The target is DNA-directed RNA polymerase subunit omega from Campylobacterales.

Target sequence: MNRLEITLSKALPFVGGDIYLLAIIVAKRAEQIANGDEPMVSENEIKDYKPADIALLELSKGLLEYDVA

Starting nanobody, numbered sequentially along the chain: QVQLQESGGGSVQAGGSLRLSCVASGSIRSFELLDWYRQAPGKQRELVAGISDDGTPQYGDFVKGRFTISRDNAKNTVYLQMDSLKPEDTAVYYCAALQQISKRKIVLYWGHGTQVTVSS

Backbone model:
Amino acid sequence: MNRLEITLSKALPFVGGDIYLLAIIVAKRAEQIANGDEPMVSENEIKDYKPADIALLELSKGLLEYDVA
Amino acid sequence: QVQLQESGGGSVQAGGSLRLSCVASGSIRSFELLDWYRQAPGKQRELVAGISDDGTPQYGDFVKGRFTISRDNAKNTVYLQMDSLKPEDTAVYYCAALQQISKRKIVLYWGHGTQVTVSS
């Protein structure tokens, strides 16, 4: 299982298994990072990561908070 | 506090059409994503259609061109036009809205649902 598959498996429960919502959340955060927002994880951990992978990692770690109201 | 209210559900014969509406208590321009989901008895909730803030729609695979999502920002309303309805489309349909309320916090809001019943 590659790095992305492991990160995805950890992130998916935060959106209740909804892969569509996960993709939208990840894409929006990735856009923010690509536009200059500072990642919420250390540079050492995300060396060579693309913005979408950084966003997915942030969600998998609970650093991007997702709530159902 | 965001509230979502669905309407337009009901009973229709196969091949018929229905138009669902979802009115939000606030401006729909503030939502990153506006969705329709459905859930039939004994089945998992599934995406029907979504429309992002730039107006780009997405559809579940089962839609196959039969449904159209749209939005009217002036009325704070998202619509689902459902044509060529099949008995398999029978479900409770839910409106959902995704809002980023701060740099780190994203909230998903759900409506109450509206019943759609398609008779053969």

All structures and binding effects described here are computed predictions; none has been measured.

## K103I and R104E

In the binder's CDR3, K103 forms a salt bridge with target D37, while R104 rests on target M40 and pairs its backbone with target E65. What do K103I and R104E do?

The variant ranks lower than its parent, the starting design. It yields no reliable pose, but losing two positive charges near acidic target residues is a plausible cause.

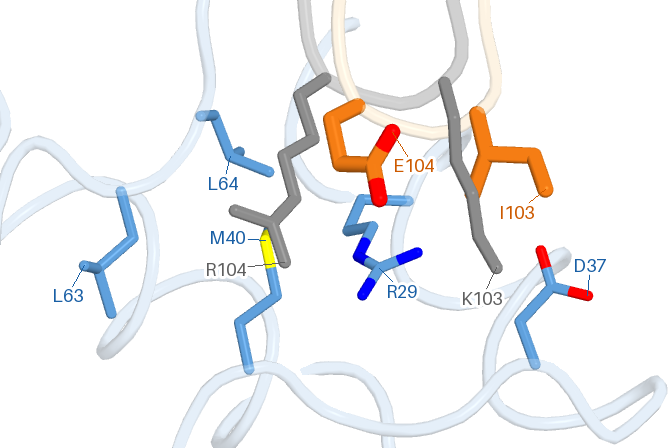
K103I and R104E near target D37 and M40, with old side chains gray, new ones orange and target residues blue. In every panel, a dashed line is a polar contact in that particular model; some don't hold up in repeat predictions, and the text doesn't count them.

## L33I and V107A

What if L33I reshapes a CDR1 residue touching target I24, while V107A shortens one lying against target D67 and A69?

The pair is expected to reduce affinity. The pose is uncertain, so poorer packing is only a guess.

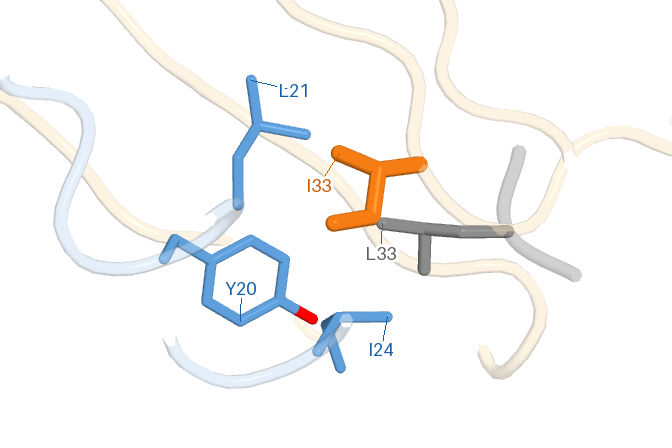
L33I beside target Y20, L21 and I24.

## L33I and G50K

How does L33I, next to target I24, fare with G50K, at a CDR2 position without steady target contact?

It ranks lower than the parent, and no dependable pose explains why. L33I is common to this variant and the previous one, but neither isolates it.

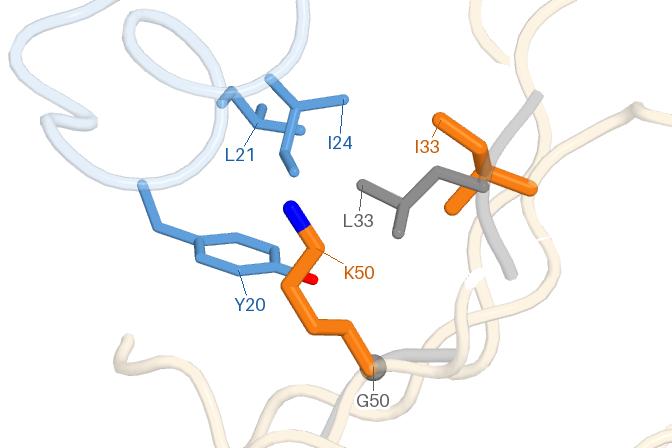
L33I and G50K laid onto the parent's pose, near target Y20, L21 and I24.

## T56S and I106F

Binder I106 touches target L64 and makes backbone hydrogen bonds with target E65 and D67; binder T56 has no steady contact. What follows from T56S and I106F?

The variant ranks far higher and becomes the parent. F106 keeps the backbone bonds and reaches I25 and K28 on the target helix, while binder K105 gains packing against target D67. The larger ring probably fills space between helix and strand. S56 still lacks steady contact, although the swaps are not tested separately.

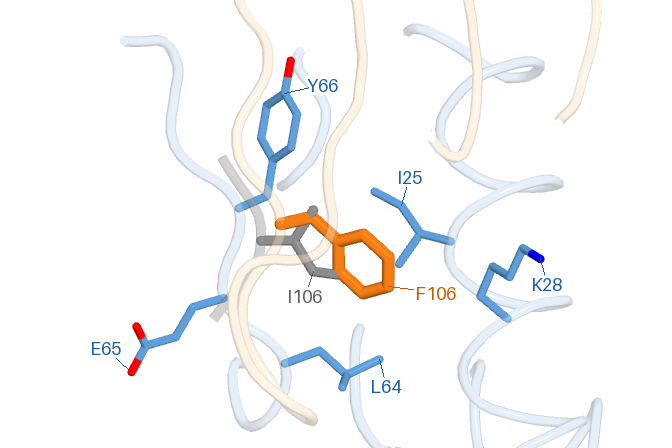
I106F among target I25, K28 and L64.

## S102G and R104G

What happens when S102G and R104G remove two side chains, the first without steady contact and the second resting on target M40?

They are expected to reduce affinity. G102 grazes target Q32, and G104 keeps its backbone bond to target E65 but loses M40. Binder K105 also loses its packing and salt bridge with target D67, perhaps because the loop loosens.

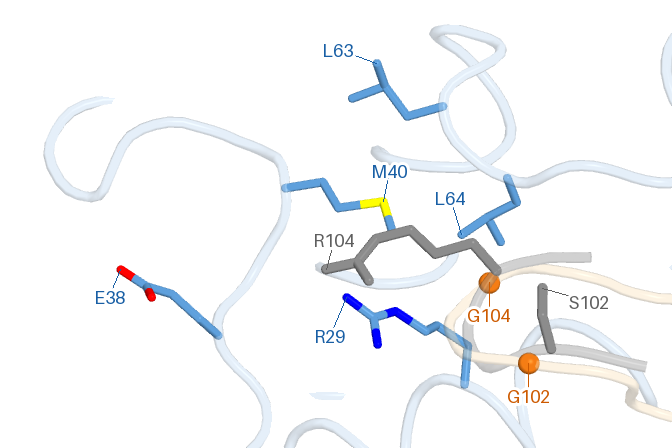
S102G and R104G with target R29, M40 and L64.

## L98N and L108R

Binder L98 lies against target I24 and Y66, and binder L108 against target L21 and Y66. How do the polar swaps L98N and L108R compare?

Together they rank lower. N98 touches target L21, and R108 gains a salt bridge to target D18 and a hydrogen bond to target Y66, but binder Q100 loses its bond to target Q32. The new polar contacts may not repay the lost hydrophobic packing.

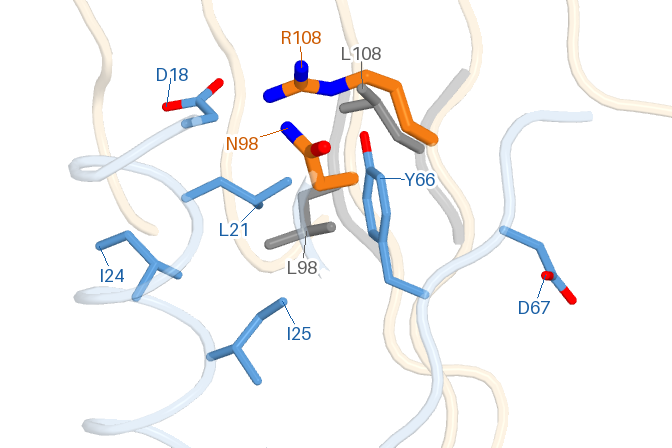
L98N and L108R near target D18, L21, I24 and Y66.

## K105Y and Y109V

Binder K105 lies along target E65 and D67, forming a salt bridge with the latter, and binder Y109 covers target A69. What comes of K105Y and Y109V?

The variant ranks far lower. Y105 trades the salt bridge for a hydrogen bond, and V109 hardly reaches A69. Either loss could outweigh a new salt bridge between binder E32 and target K28.

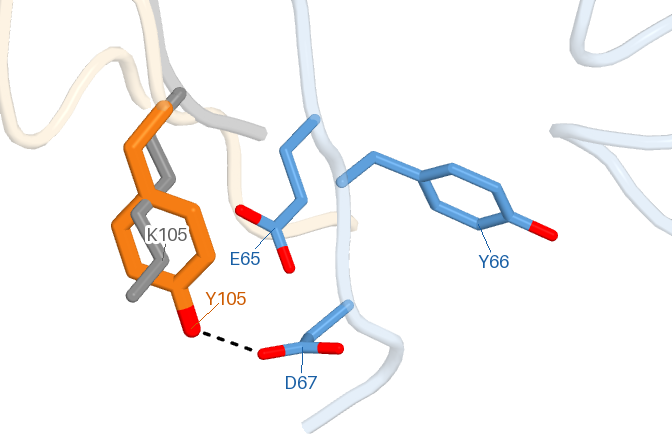
K105Y beside target E65, Y66 and D67.

## K105Y and F106N

What if K105Y, at the salt bridge to target D67, accompanies F106N, which replaces the ring against target I25 and K28?

This is expected to reduce affinity sharply. Y105 again hydrogen-bonds to D67. N106 keeps I25 and adds a bond to the backbone of target E65, but loses K28. A small polar side chain probably fills this space poorly, though K105Y may share the blame.

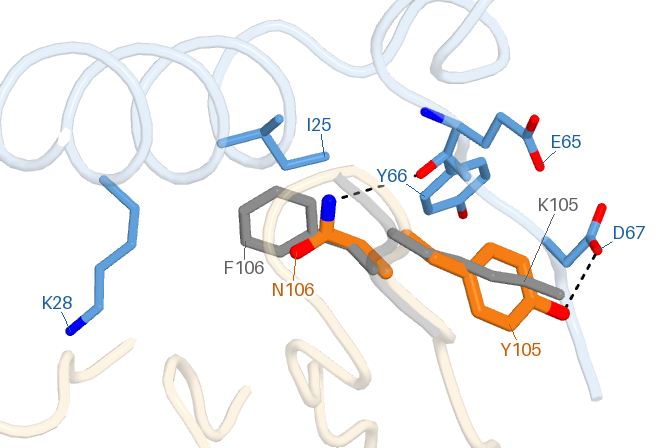
K105Y and F106N with target I25, K28, E65 and D67.

## G50R and L108R

Binder G50 just brushes target Y20, while binder L108 sits on target L21 and Y66. How do G50R and L108R fare?

They rank lower than the parent. R50 reaches target I24 and the backbone of Y20, R108 adds target V68, and binder E32 pairs with target K28. However, binder L33, D53 and Q100 lose contacts with target Y20, K28 and Q32, respectively, suggesting that the long arginines shift the fit.

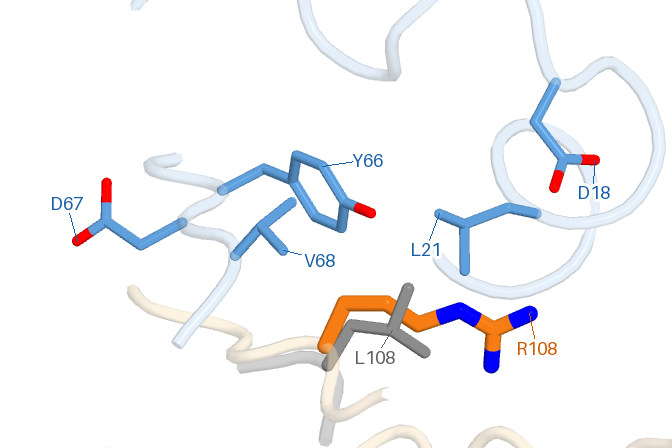
L108R near target L21, Y66 and V68.

## R104G

What does R104G do alone, removing the side chain that rests on target M40?

In this parent, it is expected to reduce affinity. The backbone bond to target E65 survives, but the M40 contact goes, as does packing between binder K105 and target D67. Nothing here appears to compensate.

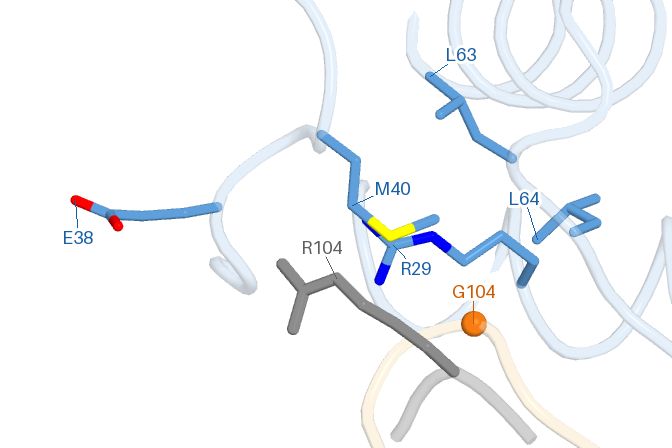
R104G near target R29, M40 and L64.

## I51L and L98H

Binder I51 skims target Y20, and binder L98 contacts target I24 and Y66. Where do I51L and L98H leave the design?

It ranks far lower. H98 exchanges Y66 for target K28, which L51 also grazes. Binder E32, L33 and K105 each lose a packing contact, though L33 gains K28, and binder D53 approaches target E31. Disturbed packing and repulsion between those two acids may both contribute.

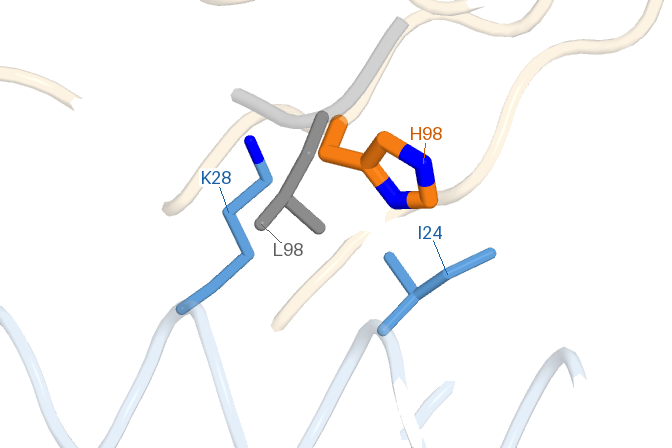
L98H by target I24 and K28, with the old binder laid onto the new pose.

## K105R

Does K105R matter, given the lysine's packing on target E65 and D67 and its salt bridge to D67?

The ranking is essentially unchanged, so the parent stays. R105 keeps the salt bridge and E65 contact, suggesting that either positive side chain serves.

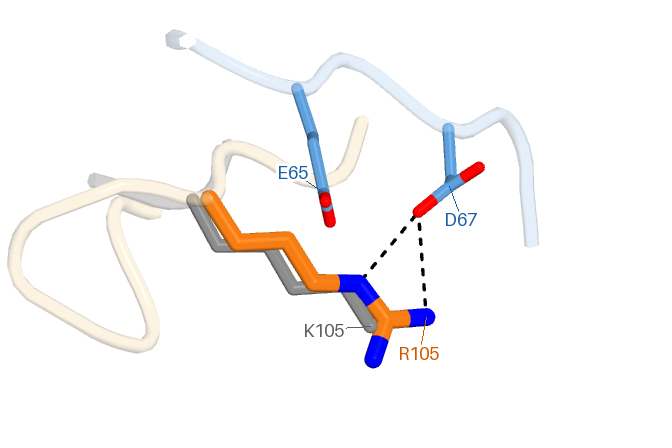
K105R beside target E65 and D67.

## D35S and F106Y

Binder D35 lightly touches target Y20 and L21, while binder F106 presses on target I25 and K28. What about D35S with F106Y?

The variant ranks about level with the parent and is not kept. S35 has no steady contact, and Y106 preserves the ring's contacts, so the site seems to accept either aromatic.

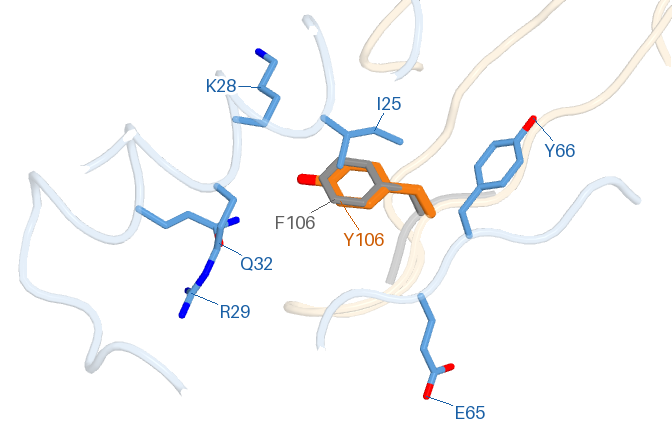
F106Y among target I25, K28 and Q32.

## E32M and F106G

Binder E32 and F106 both lean on target K28, and F106 also meets target I25. What is the effect of E32M and F106G?

They are expected to reduce affinity greatly. No trustworthy pose emerges, but removing the ring could leave a cavity, and methionine cannot complement the charge of K28.

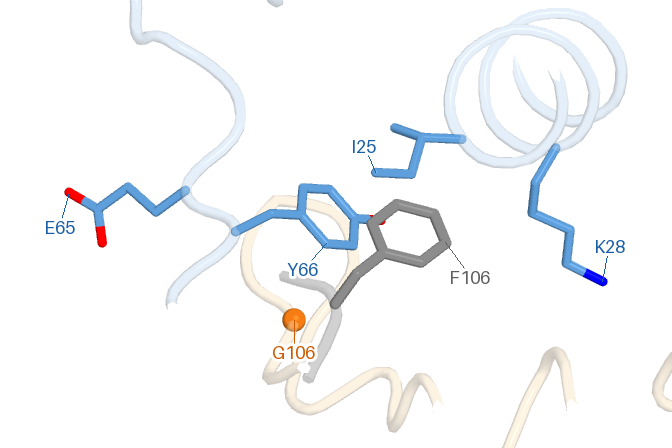
F106G near target I25, K28 and Y66.

## D35N and F106L

How about D35N, at the fringe of target Y20 and L21, with F106L, replacing the ring on target I25 and K28?

This variant ranks lower. N35 has no steady contact, and L106 touches target I25 and L64 but not K28. Binder E32 gains a salt bridge to K28, while binder K105 loses packing on target D67. Leucine may fill the space less well than a ring.

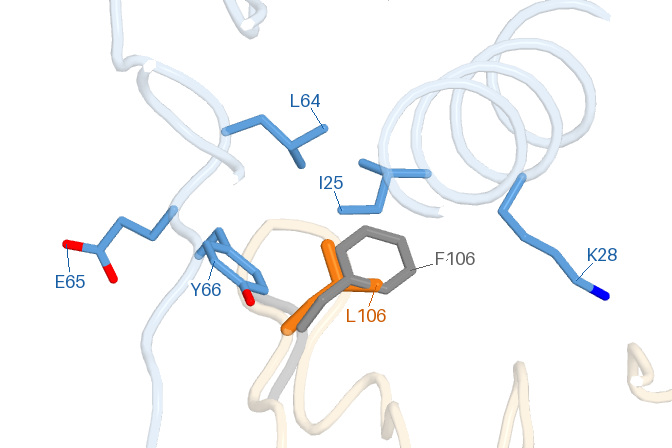
F106L among target I25, K28 and L64.

## K103P

What happens when K103P removes the lysine paired with target D37?

Predicted affinity stays about the same, and the parent is retained. P103 only brushes target Q32. The salt bridge seems dispensable, perhaps because water competes for those charges.

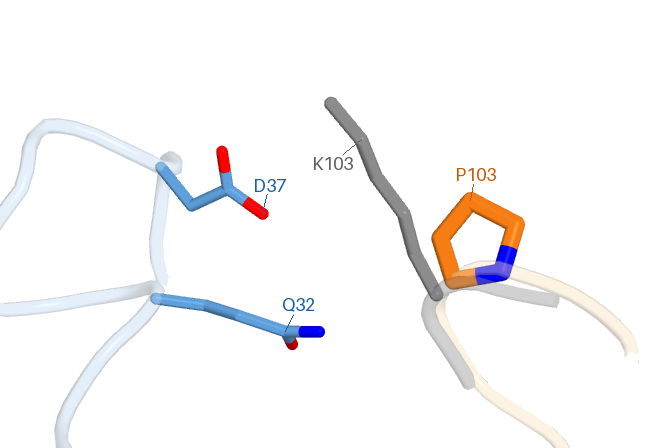
K103P near target Q32 and D37.

## L33S

Binder L33 rests against target Y20 and I24. What does the smaller, polar side chain of L33S bring?

The swap is expected to enhance affinity greatly, and this variant becomes the parent. S33 scarcely touches Y20, but binder D35 now packs against that ring and hydrogen-bonds to it, and binder E32 forms a salt bridge with target K28. Less bulk probably lets these CDR1 neighbours settle onto the helix.

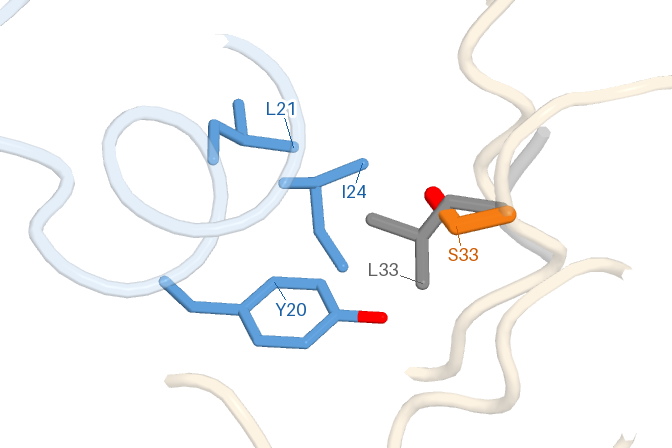
L33S beside target Y20, L21 and I24.

## Q100A and R104G

Binder Q100 hydrogen-bonds to target Q32, and binder R104 touches target M40. How does the new parent respond to Q100A and R104G?

The variant ranks higher, and both swaps are kept. A100 meets target K28, while the G104 backbone bonds to Q32 as well as target E65. Binder L98 trades target Y66 for I25, and binder K103 adds packing on target D37; binder D53 loses its salt bridge to K28, and binder K105 its packing on target D67. Since R104G alone ranks lower in the earlier parent, context appears to matter: Q100A may free Q32 for the glycine, though L33S could also contribute.

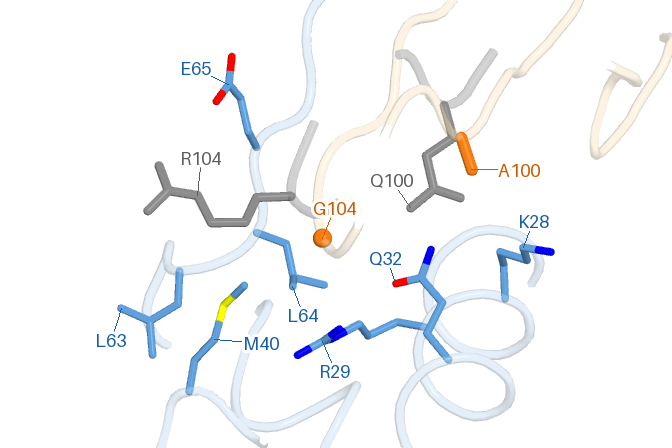
Q100A and R104G with target K28, Q32, M40 and E65.

## What does this target want?

The best design carries L33S, T56S, Q100A, R104G and I106F, and ranks far higher than the start.

Final sequence: QVQLQESGGGSVQAGGSLRLSCVASGSIRSFESLDWYRQAPGKQRELVAGISDDGSPQYGDFVKGRFTISRDNAKNTVYLQMDSLKPEDTAVYYCAALQAISKGKFVLYWGHGTQVTVSS

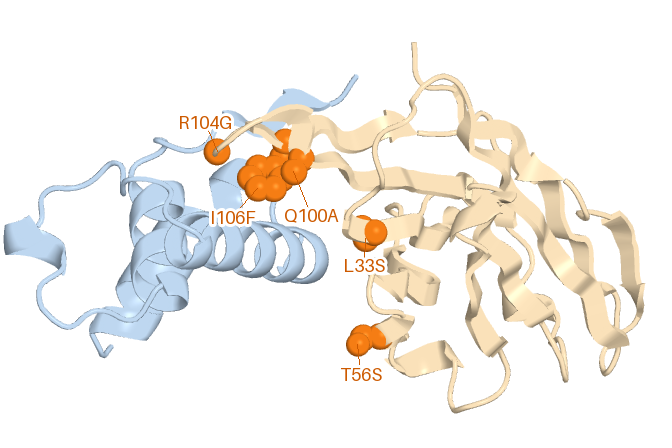
The final complex, with the target pale blue, the binder pale orange and changed side chains as orange spheres.

The predictions favor a CDR3 whose backbone at 104, 106 and 108 pairs with target E65, D67 and A69. Along it, they prefer an aromatic at 106 against target I25 and K28, lysine or arginine at 105 beside the acidic strand, and leucines at 98 and 108 over the hydrophobic patch of target L21, I24, I25 and Y66.

In CDR1, they favor a small serine at 33, with binder E32 reaching target K28 and binder D35 reaching target Y20. Alanine at 100 and glycine at 104 are favored together in that setting, and the charge at 103 looks optional. The predictions disfavor variants that shrink the ring at 106, make 98 or 108 polar, place tyrosine at 105 or put a long basic side chain at 50, although each of these warnings comes from paired swaps.